Q: The target is a response regulatory domain-containing protein from Desulfovibrionaceae: MRFLIIDDDETVHMYLTKLLSSYARCETVFSGAEAIEAFRKAVEDKDPFDTVFMDILMPEMDGHVATKGLRDLEVELGTNGPDEFKLVMITSLNDTKNVSQAFFKGYASCYIVKPFSKVRVLNELRENDIL

The starting nanobody, numbered sequentially along the chain, is: DVQLVESGGGVVQPGGSLRLSCVASGYTFGIYNMGWYRQAPGKEREKVAHINAGGATSYADSAKGRFTISRDESKNTVYLQMNSLRPEDTAAYYCRAKKPLDLDAYWGQGTLVTVSS

Backbone model:
């Protein structure tokens, strides 16, 4: 399994990579634009990401916009459908509008609110068939 | 708060089919992930099928190819179509609802499924 972690906060990268590295090869990027580039390269290299971890609050391109960009890229590259990436939102935003947008527009598998514990993250990922 | 009422359980021969229903009530908005779980006597409760708020589904290996989860938002109902039933499917079946942001889930009272000749 291969995970892409998208957050403008290096501390989140380090925490999630340490937590998840025993389950998957993790790659980290700081922006939606970097995520789109990394995703395309992974598909071209025939080593695609299975799961994307996405923060919403990021400079320039928020996580909902970045998610749409990745979903559009899946359609362009022909990887949508059964093999489409699983989306995990990990964010400080806890309102119903952002949750609804993640599930209905982004096709999220789960939504995890910061701050979080190791146990909370792993339980959510297992309940939603990521792990 | 949410109330979940399961129905559709019963006694069926091996190879038969049943359709379970779970009617949710007690609220009119919110986003819920829904699922079916089962518990056989002396065993732990296990997930059978899951349908998230966005409509994505997943199944336990024991259910794949035989069971189908679906939801009808207009009726606040989640279904489990169970085909090719086996004696090992004998259990109490429970509906589960959970908001993505909540720690705790809501559970129904269960409906009994017995598969025997």
């Amino acid at each position: 399994m291969r995970f892409l972690i998208i957050d403008d906060d290096e501390t989140v990268h380090m925490y999630l990579t340490k937590l998840l590295s025993s389950y998957a090869r993790c790659e980290t990027v700081f922006s939606g634009a970097e995520a789109i580039e990394a995703f395309r390269k992974a598909v071209e290299d025939k080593d695609p990401f299975d799961t994307v971890f996405m923060d919403i609050l990021m400079p320039e391109m928020d996580g909902h916009v970045a998610t749409k960009g990745l979903r559009d890229l899946e359609v362009e590259l022909g990887t949508n459908g059964p093999d489409e990436f699983k989306l995990v939102m990990i964010t400080s935003l806890n309102d119903t509008k952002n949750v609804s947008q993640a599930f209905f527009k982004g096709y999220a598998s789960c939504y995890i609110v910061k701050p979080f514990s190791k146990v909370r993250v792993l339980n959510e990922l297992r309940e939603n068939d990521i792990l | 708060d949410v109330q979940l009422v399961e129905s559709g359980g019963g006694v069926v021969q091996p190879g038969g089919s049943l359709r379970l229903s779970c009617v949710a009530s007690g609220y009119t908005f919110g986003i819920y992930n829904m699922g079916w779980y089962r518990q056989a006597p002396g065993k732990e409760r296990e997930k059978v099928a899951h349908i998230n708020a966005g409509g994505a589904t997943s199944y336990a290996d024991s259910a794949k190819g035989r069971f189908t989860i679906s939801r009808d938002e207009s009726k606040n109902t989640v279904y489990l179509q169970m085909n090719s039933l086996r004696p090992e499917d004998t259990a109490a079946y429970y509906c589960r609802a959970k908001k993505p942001l909540d720690l705790d889930a809501y559970w129904g009272q269960g409906t009994l499924v017995t598969v025997s000749s």

All structures and binding outcomes here come from computed predictions, not measurements.

The first step is Pro100Ile/Leu103Pro, in the binder's CDR3. Pro100 rests against the target's Val99 and Phe103, and Leu103 against its Arg120. What happens?

A: Predicted affinity holds about level, so the parent sequence stays. Ile100 keeps proline's hydrophobic partners, Pro103 makes no lasting contact, and the binder's Leu101 picks up the target's Val113.

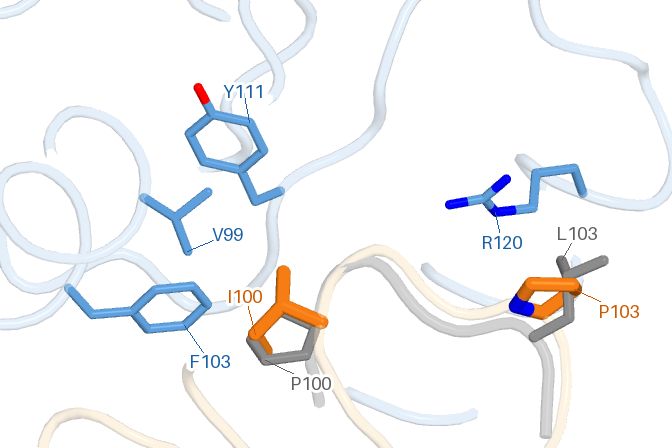
Pro100Ile/Leu103Pro near the target's Val99, Phe103 and Arg120, with old side chains gray, new ones orange and target residues blue. The close-ups each come from a single predicted structure, whose polar contacts are dashed; a bond that most other predictions lack is treated as absent in the text.

Q: What about Gly54Trp/Lys98Tyr? Gly54 in CDR2 grazes the target's Phe103 and Phe104, while Lys98 in CDR3 forms salt bridges with its Glu124 and Glu127.

A: Predicted affinity falls sharply, and the binder cannot be placed reliably. Tryptophan may crowd the aromatic rings and tyrosine gives up the positive charge, so either could be responsible.

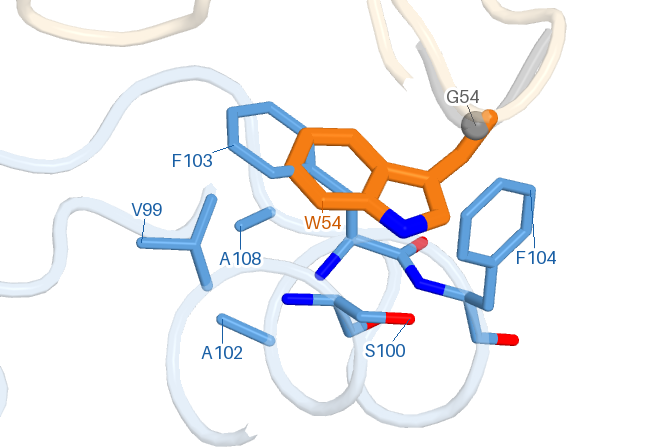
Gly54Trp, laid onto the earlier pose, near the target's Phe103 and Phe104.

Q: And Ala53Val, where the CDR2 alanine touches the target's Phe103?

A: It is about equal by the score and is not kept. Valine also reaches the target's Phe104, but the binder's Ile31 loses the target's Ser100, perhaps an even trade.

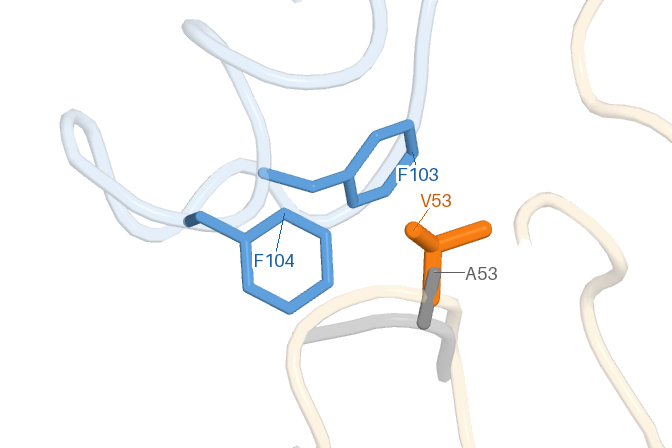
Ala53Val beside the target's Phe103 and Phe104.

Q: How does Lys98Arg fare, given the lysine's bridges to the target's Glu124 and Glu127?

A: It is expected to enhance affinity and enters the parent sequence. Arginine keeps those bridges despite lying near the target's positive Arg120. The binder's His50 now touches the target's Glu127 and hydrogen-bonds to Asn128, and the binder's Asn52 bonds to the target's Ser109 backbone. Arginine's broad charged group may span the glutamates more comfortably, letting CDR2 settle.

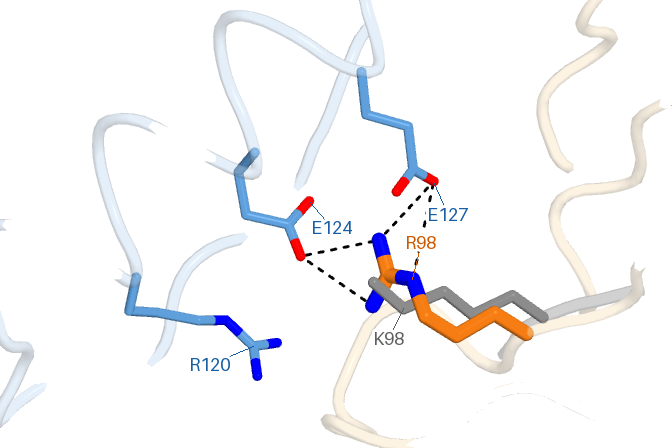
Lys98Arg with the target's Arg120, Glu124 and Glu127.

Q: With Arg98 present, what does Ala53Val do? The alanine still meets the target's Phe103.

A: This time it is far inferior by the score. The binder shifts, and valine touches the target's Phe104 instead. The binder's Asn52 loses the target's Phe103, and His50 loses its bond to the target's Asn128. The branched side chain may fit this arrangement poorly: the same change can act differently in a different parent.

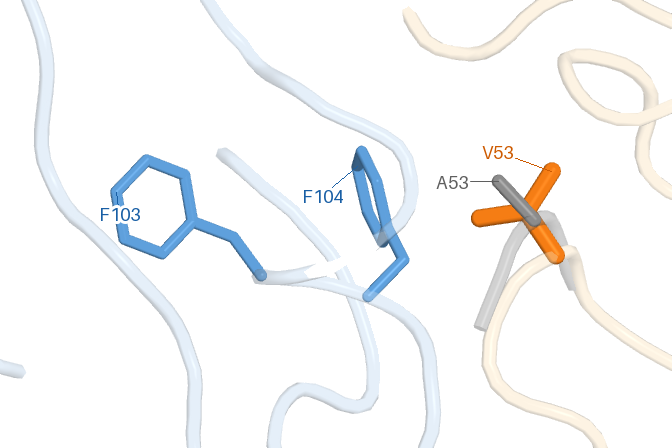
Ala53Val with the target's Phe103 and Phe104.

Q: Next is Gly54Tyr/Arg98Leu. The glycine skims the target's Phe103 and Phe104, and the arginine pairs with its Glu124 and Glu127. What follows?

A: The pair is expected to reduce affinity greatly, and no dependable pose emerges. Again added bulk at 54 comes with lost charge at 98, so their effects cannot be separated.

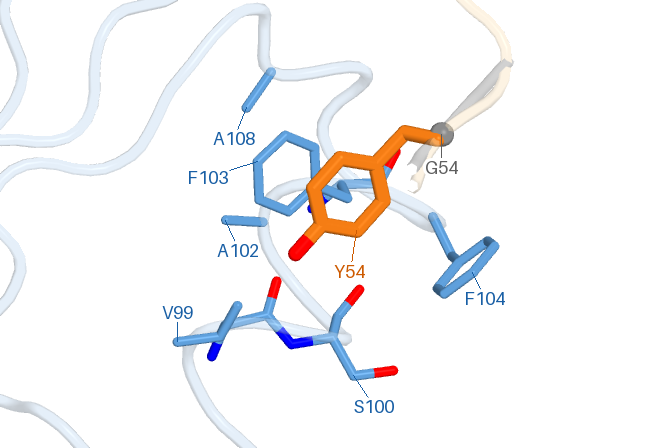
Gly54Tyr, laid onto the earlier pose, near the target's Phe103 and Phe104.

Q: Asn33 in CDR1 only brushes the target's Phe103 and Glu127. What comes of Asn33Arg?

A: Predicted affinity falls. Arg33 forms a salt bridge with the target's Glu127, but the binder's Lys47, His50 and Asn52 lose hydrogen bonds to the target's Glu127 backbone, Asn128 and Ser109 backbone, respectively. The new bridge seems to cost more than it brings.

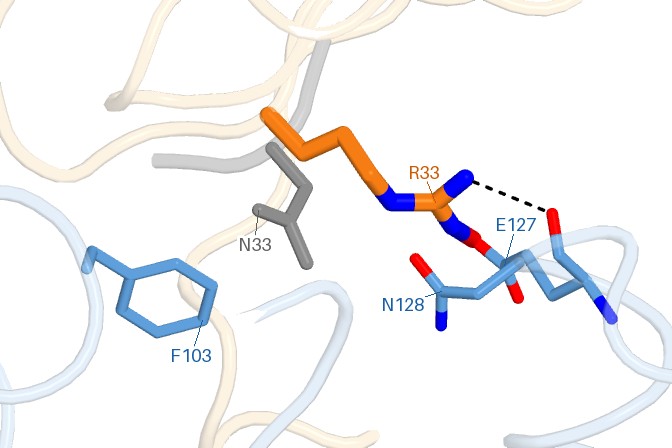
Asn33Arg near the target's Phe103, Glu127 and Asn128.

Q: And Asn33Pro, at that same lightly touching position?

A: It is much inferior by the score, with the binder's placement uncertain. Proline restricts the backbone and lacks an amide hydrogen, so it may distort the end of CDR1. Both results suggest that asparagine matters more than its faint contacts imply.

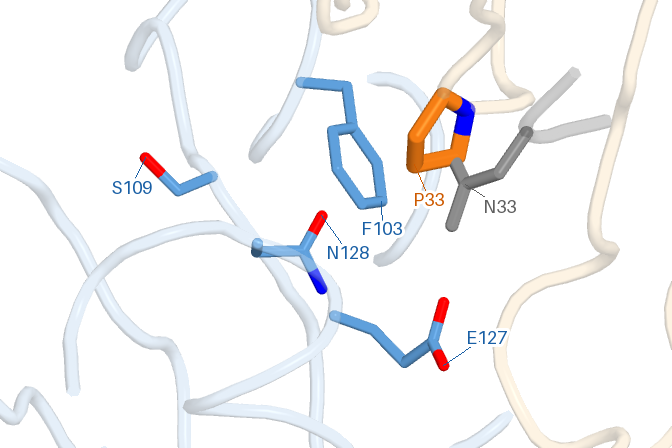
Asn33Pro near the target's Phe103, Ser109, Glu127 and Asn128.

Q: What about Tyr59His/Leu103Phe? Tyr59 in CDR2 hardly reaches the target's Asp129, and Leu103 leans on its Arg120.

A: Predicted affinity is essentially unchanged, and the parent sequence stands. His59 and Phe103 of the binder only graze those partners, while its Ile31 gains the target's Phe104. Both changed positions appear peripheral.

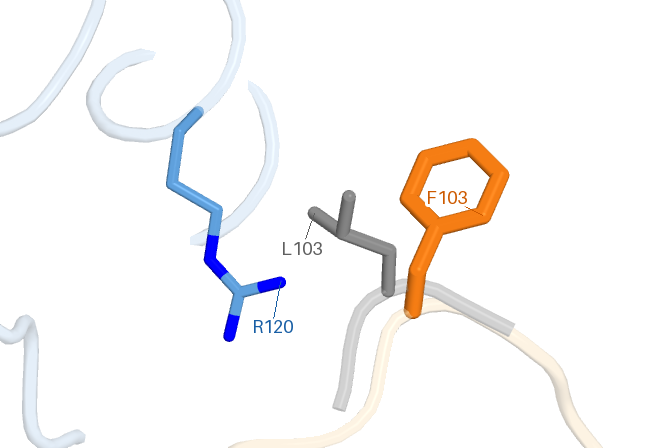
Leu103Phe beside the target's Arg120.

Q: Arg96 in CDR3 makes a salt bridge with the target's Glu127. How does Arg96Tyr do?

A: Predicted affinity drops steeply, and no trustworthy pose remains. Tyrosine cannot replace the positive charge, and since this change comes alone, it suggests that the bridge is an anchor.

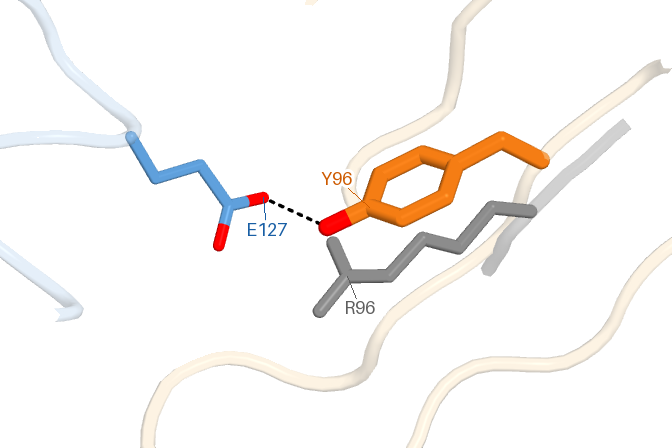
Arg96Tyr beside the target's Glu127.

Q: Now take Ala53Val/Ser58Thr in CDR2. Ala53 contacts the target's Phe103, while Ser58 lies against its Asp129 and hydrogen-bonds to it. What is the result?

A: The pair is superior by the score and is carried forward. Both residues keep those contacts as the pose shifts. The binder's Arg98, Pro100 and Leu101 gain contacts with the target's Glu127, Tyr111 and Glu124, respectively, while His50 loses the target's Glu127 and Asn128. Valine alone does badly in the same parent, so threonine, which keeps the hydroxyl and adds a methyl, probably helps accommodate it.

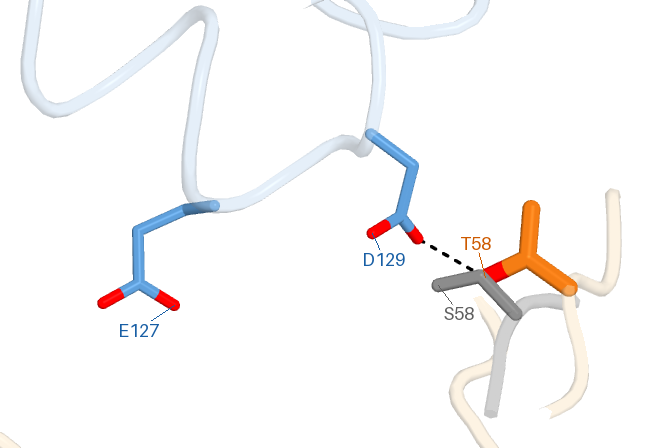
Ser58Thr with the target's Glu127 and Asp129.

Q: What does Gly54Met/Leu103Asn do? Gly54 still grazes the target's Phe103 and Phe104, and Leu103 now rests on its Val119 and Asn123.

A: It is expected to reduce affinity substantially. Met54 reaches the target's Phe104, Ala108, Cys110 and Tyr111, and Asn103 hydrogen-bonds to its Asn123. But the binder moves, its Asn52 and Thr58 losing bonds to the target's Ala108 backbone and Asp129, and its Leu101 leaving the target's Tyr111. Methionine may wedge CDR2 out of place, though this step does not isolate it.

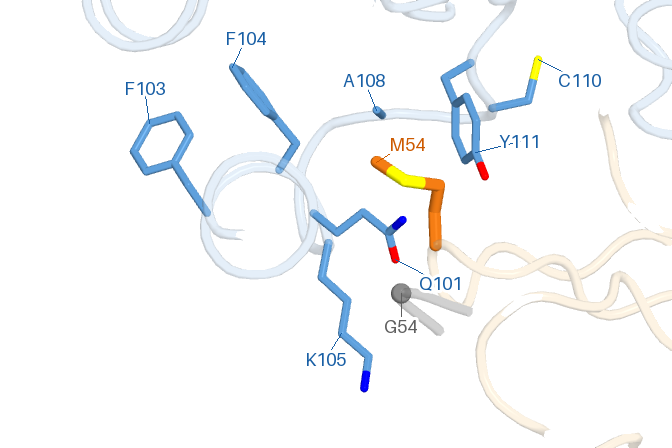
Gly54Met among the target's Phe103, Phe104, Ala108, Cys110 and Tyr111.

Q: Then comes Ala56Arg/Leu101Glu. Ala56 in CDR2 has no consistent partner. Leu101 in CDR3 lies against the target's Tyr111, Val113 and Glu124, with backbone hydrogen bonds to its Arg120 and Glu124. How does it go?

A: Predicted affinity rises, and both changes join the parent sequence. In a shifted pose, Arg56 forms a salt bridge with the target's Glu84, while Glu101 touches its Val99. The binder's Tyr37, His50 and Thr58 all engage the target's Glu127, although Thr58 gives up its bond to Asp129. These gains may outweigh leucine's lost contacts, but neither change can take the credit alone.

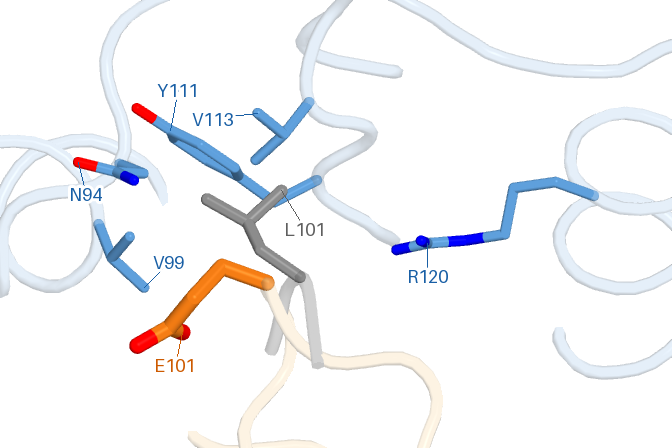
Leu101Glu, with the old binder laid onto the new pose, near the target's Val99, Tyr111, Val113 and Arg120.

Q: What about Asn52Asp/Arg56Ile? Asn52 touches the target's Phe103 and hydrogen-bonds to its Ala108 and Ser109 backbone, while Arg56 pairs with its Glu84.

A: This variant is far inferior by the score and has no reliable placement. Aspartate cannot donate hydrogen bonds as asparagine does, and isoleucine cannot form a salt bridge. Either loss might explain it.

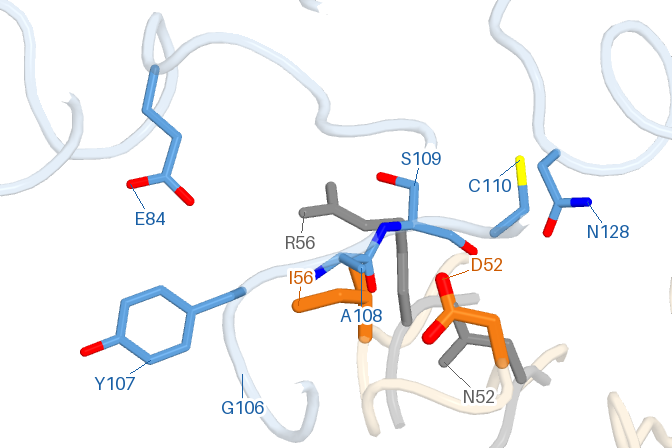
Asn52Asp/Arg56Ile near the target's Glu84, Ala108 and Ser109.

Q: And Gly54Asn by itself, where glycine just skims the target's Phe103 and Phe104?

A: Predicted affinity falls a long way, leaving the pose unresolved. Even a modest side chain is poorly tolerated, which fits every earlier change here. The loop probably needs glycine's small size or backbone freedom.

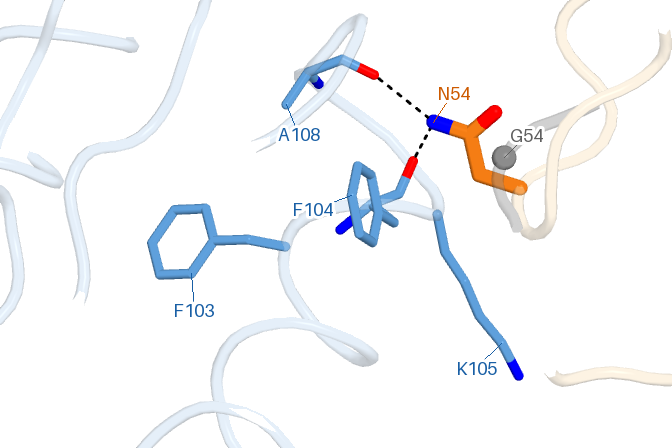
Gly54Asn near the target's Phe103, Phe104, Lys105 and Ala108.

Q: The binder's Val53 now contacts the target's Phe103 and Phe104. What happens with Val53Pro?

A: It is expected to enhance affinity and is kept. Proline touches only the target's Phe103, so added contact does not explain the gain. Its ring may hold CDR2 in a suitable shape.

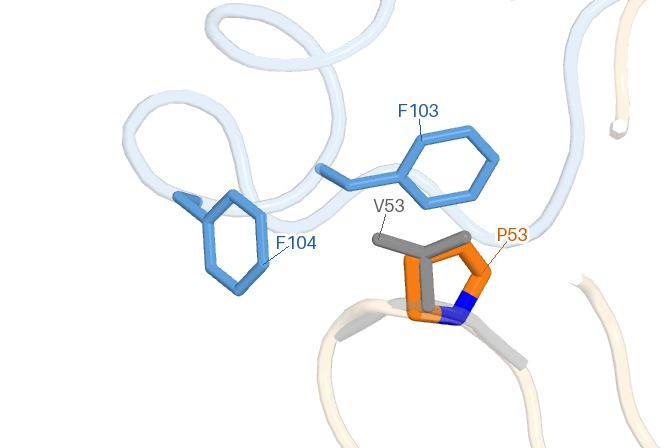
Val53Pro beside the target's Phe103 and Phe104.

Q: Which design is best overall?

A: That one, carrying Ala53Pro/Ala56Arg/Ser58Thr/Lys98Arg/Leu101Glu relative to the start. It is far superior by the score, and its interface is predicted with confidence. Its sequence is: DVQLVESGGGVVQPGGSLRLSCVASGYTFGIYNMGWYRQAPGKEREKVAHINPGGRTTYADSAKGRFTISRDESKNTVYLQMNSLRPEDTAAYYCRARKPEDLDAYWGQGTLVTVSS

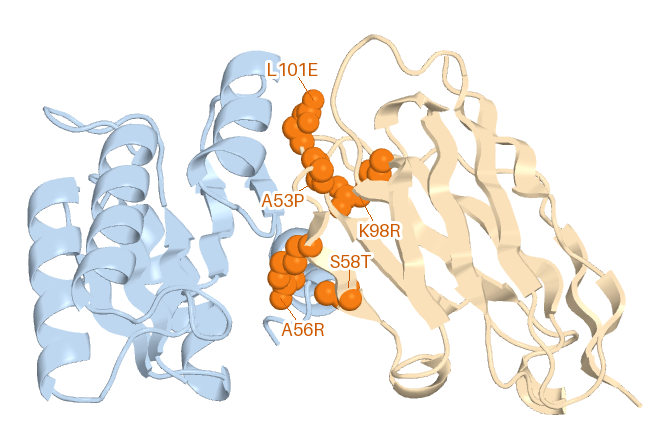
The final complex, with the target pale blue, the binder pale orange and side chains that differ from the start as orange spheres.

Q: What does this target want from a binder?

A: The predictions favor positive side chains facing its acidic patch: the binder's Arg96 on the target's Glu127, Arg98 on Glu124 and Glu127, and Lys47 on Asp129. The binder's Tyr37, His50 and Thr58 add further contacts around the target's Glu127.

The target's hydrophobic Val99, Phe103 and Phe104 suit compact nonpolar partners, here the binder's Ile31, Pro53 and Pro100, while the binder's Asn52 supplies an amide for the target's Ala108 and Ser109 backbone. The binder's Arg56 and Glu101 are favored as a pair, though Arg56 ends up against the target's Ser109, so its salt bridge looks less certain.

The predictions argue against replacing the binder's Gly54 or Arg96, putting arginine or proline at 33, and, less conclusively, removing the charge at 98 or the amide at 52. A new contact seems worthwhile only when the surrounding hydrogen bonds survive or are replaced.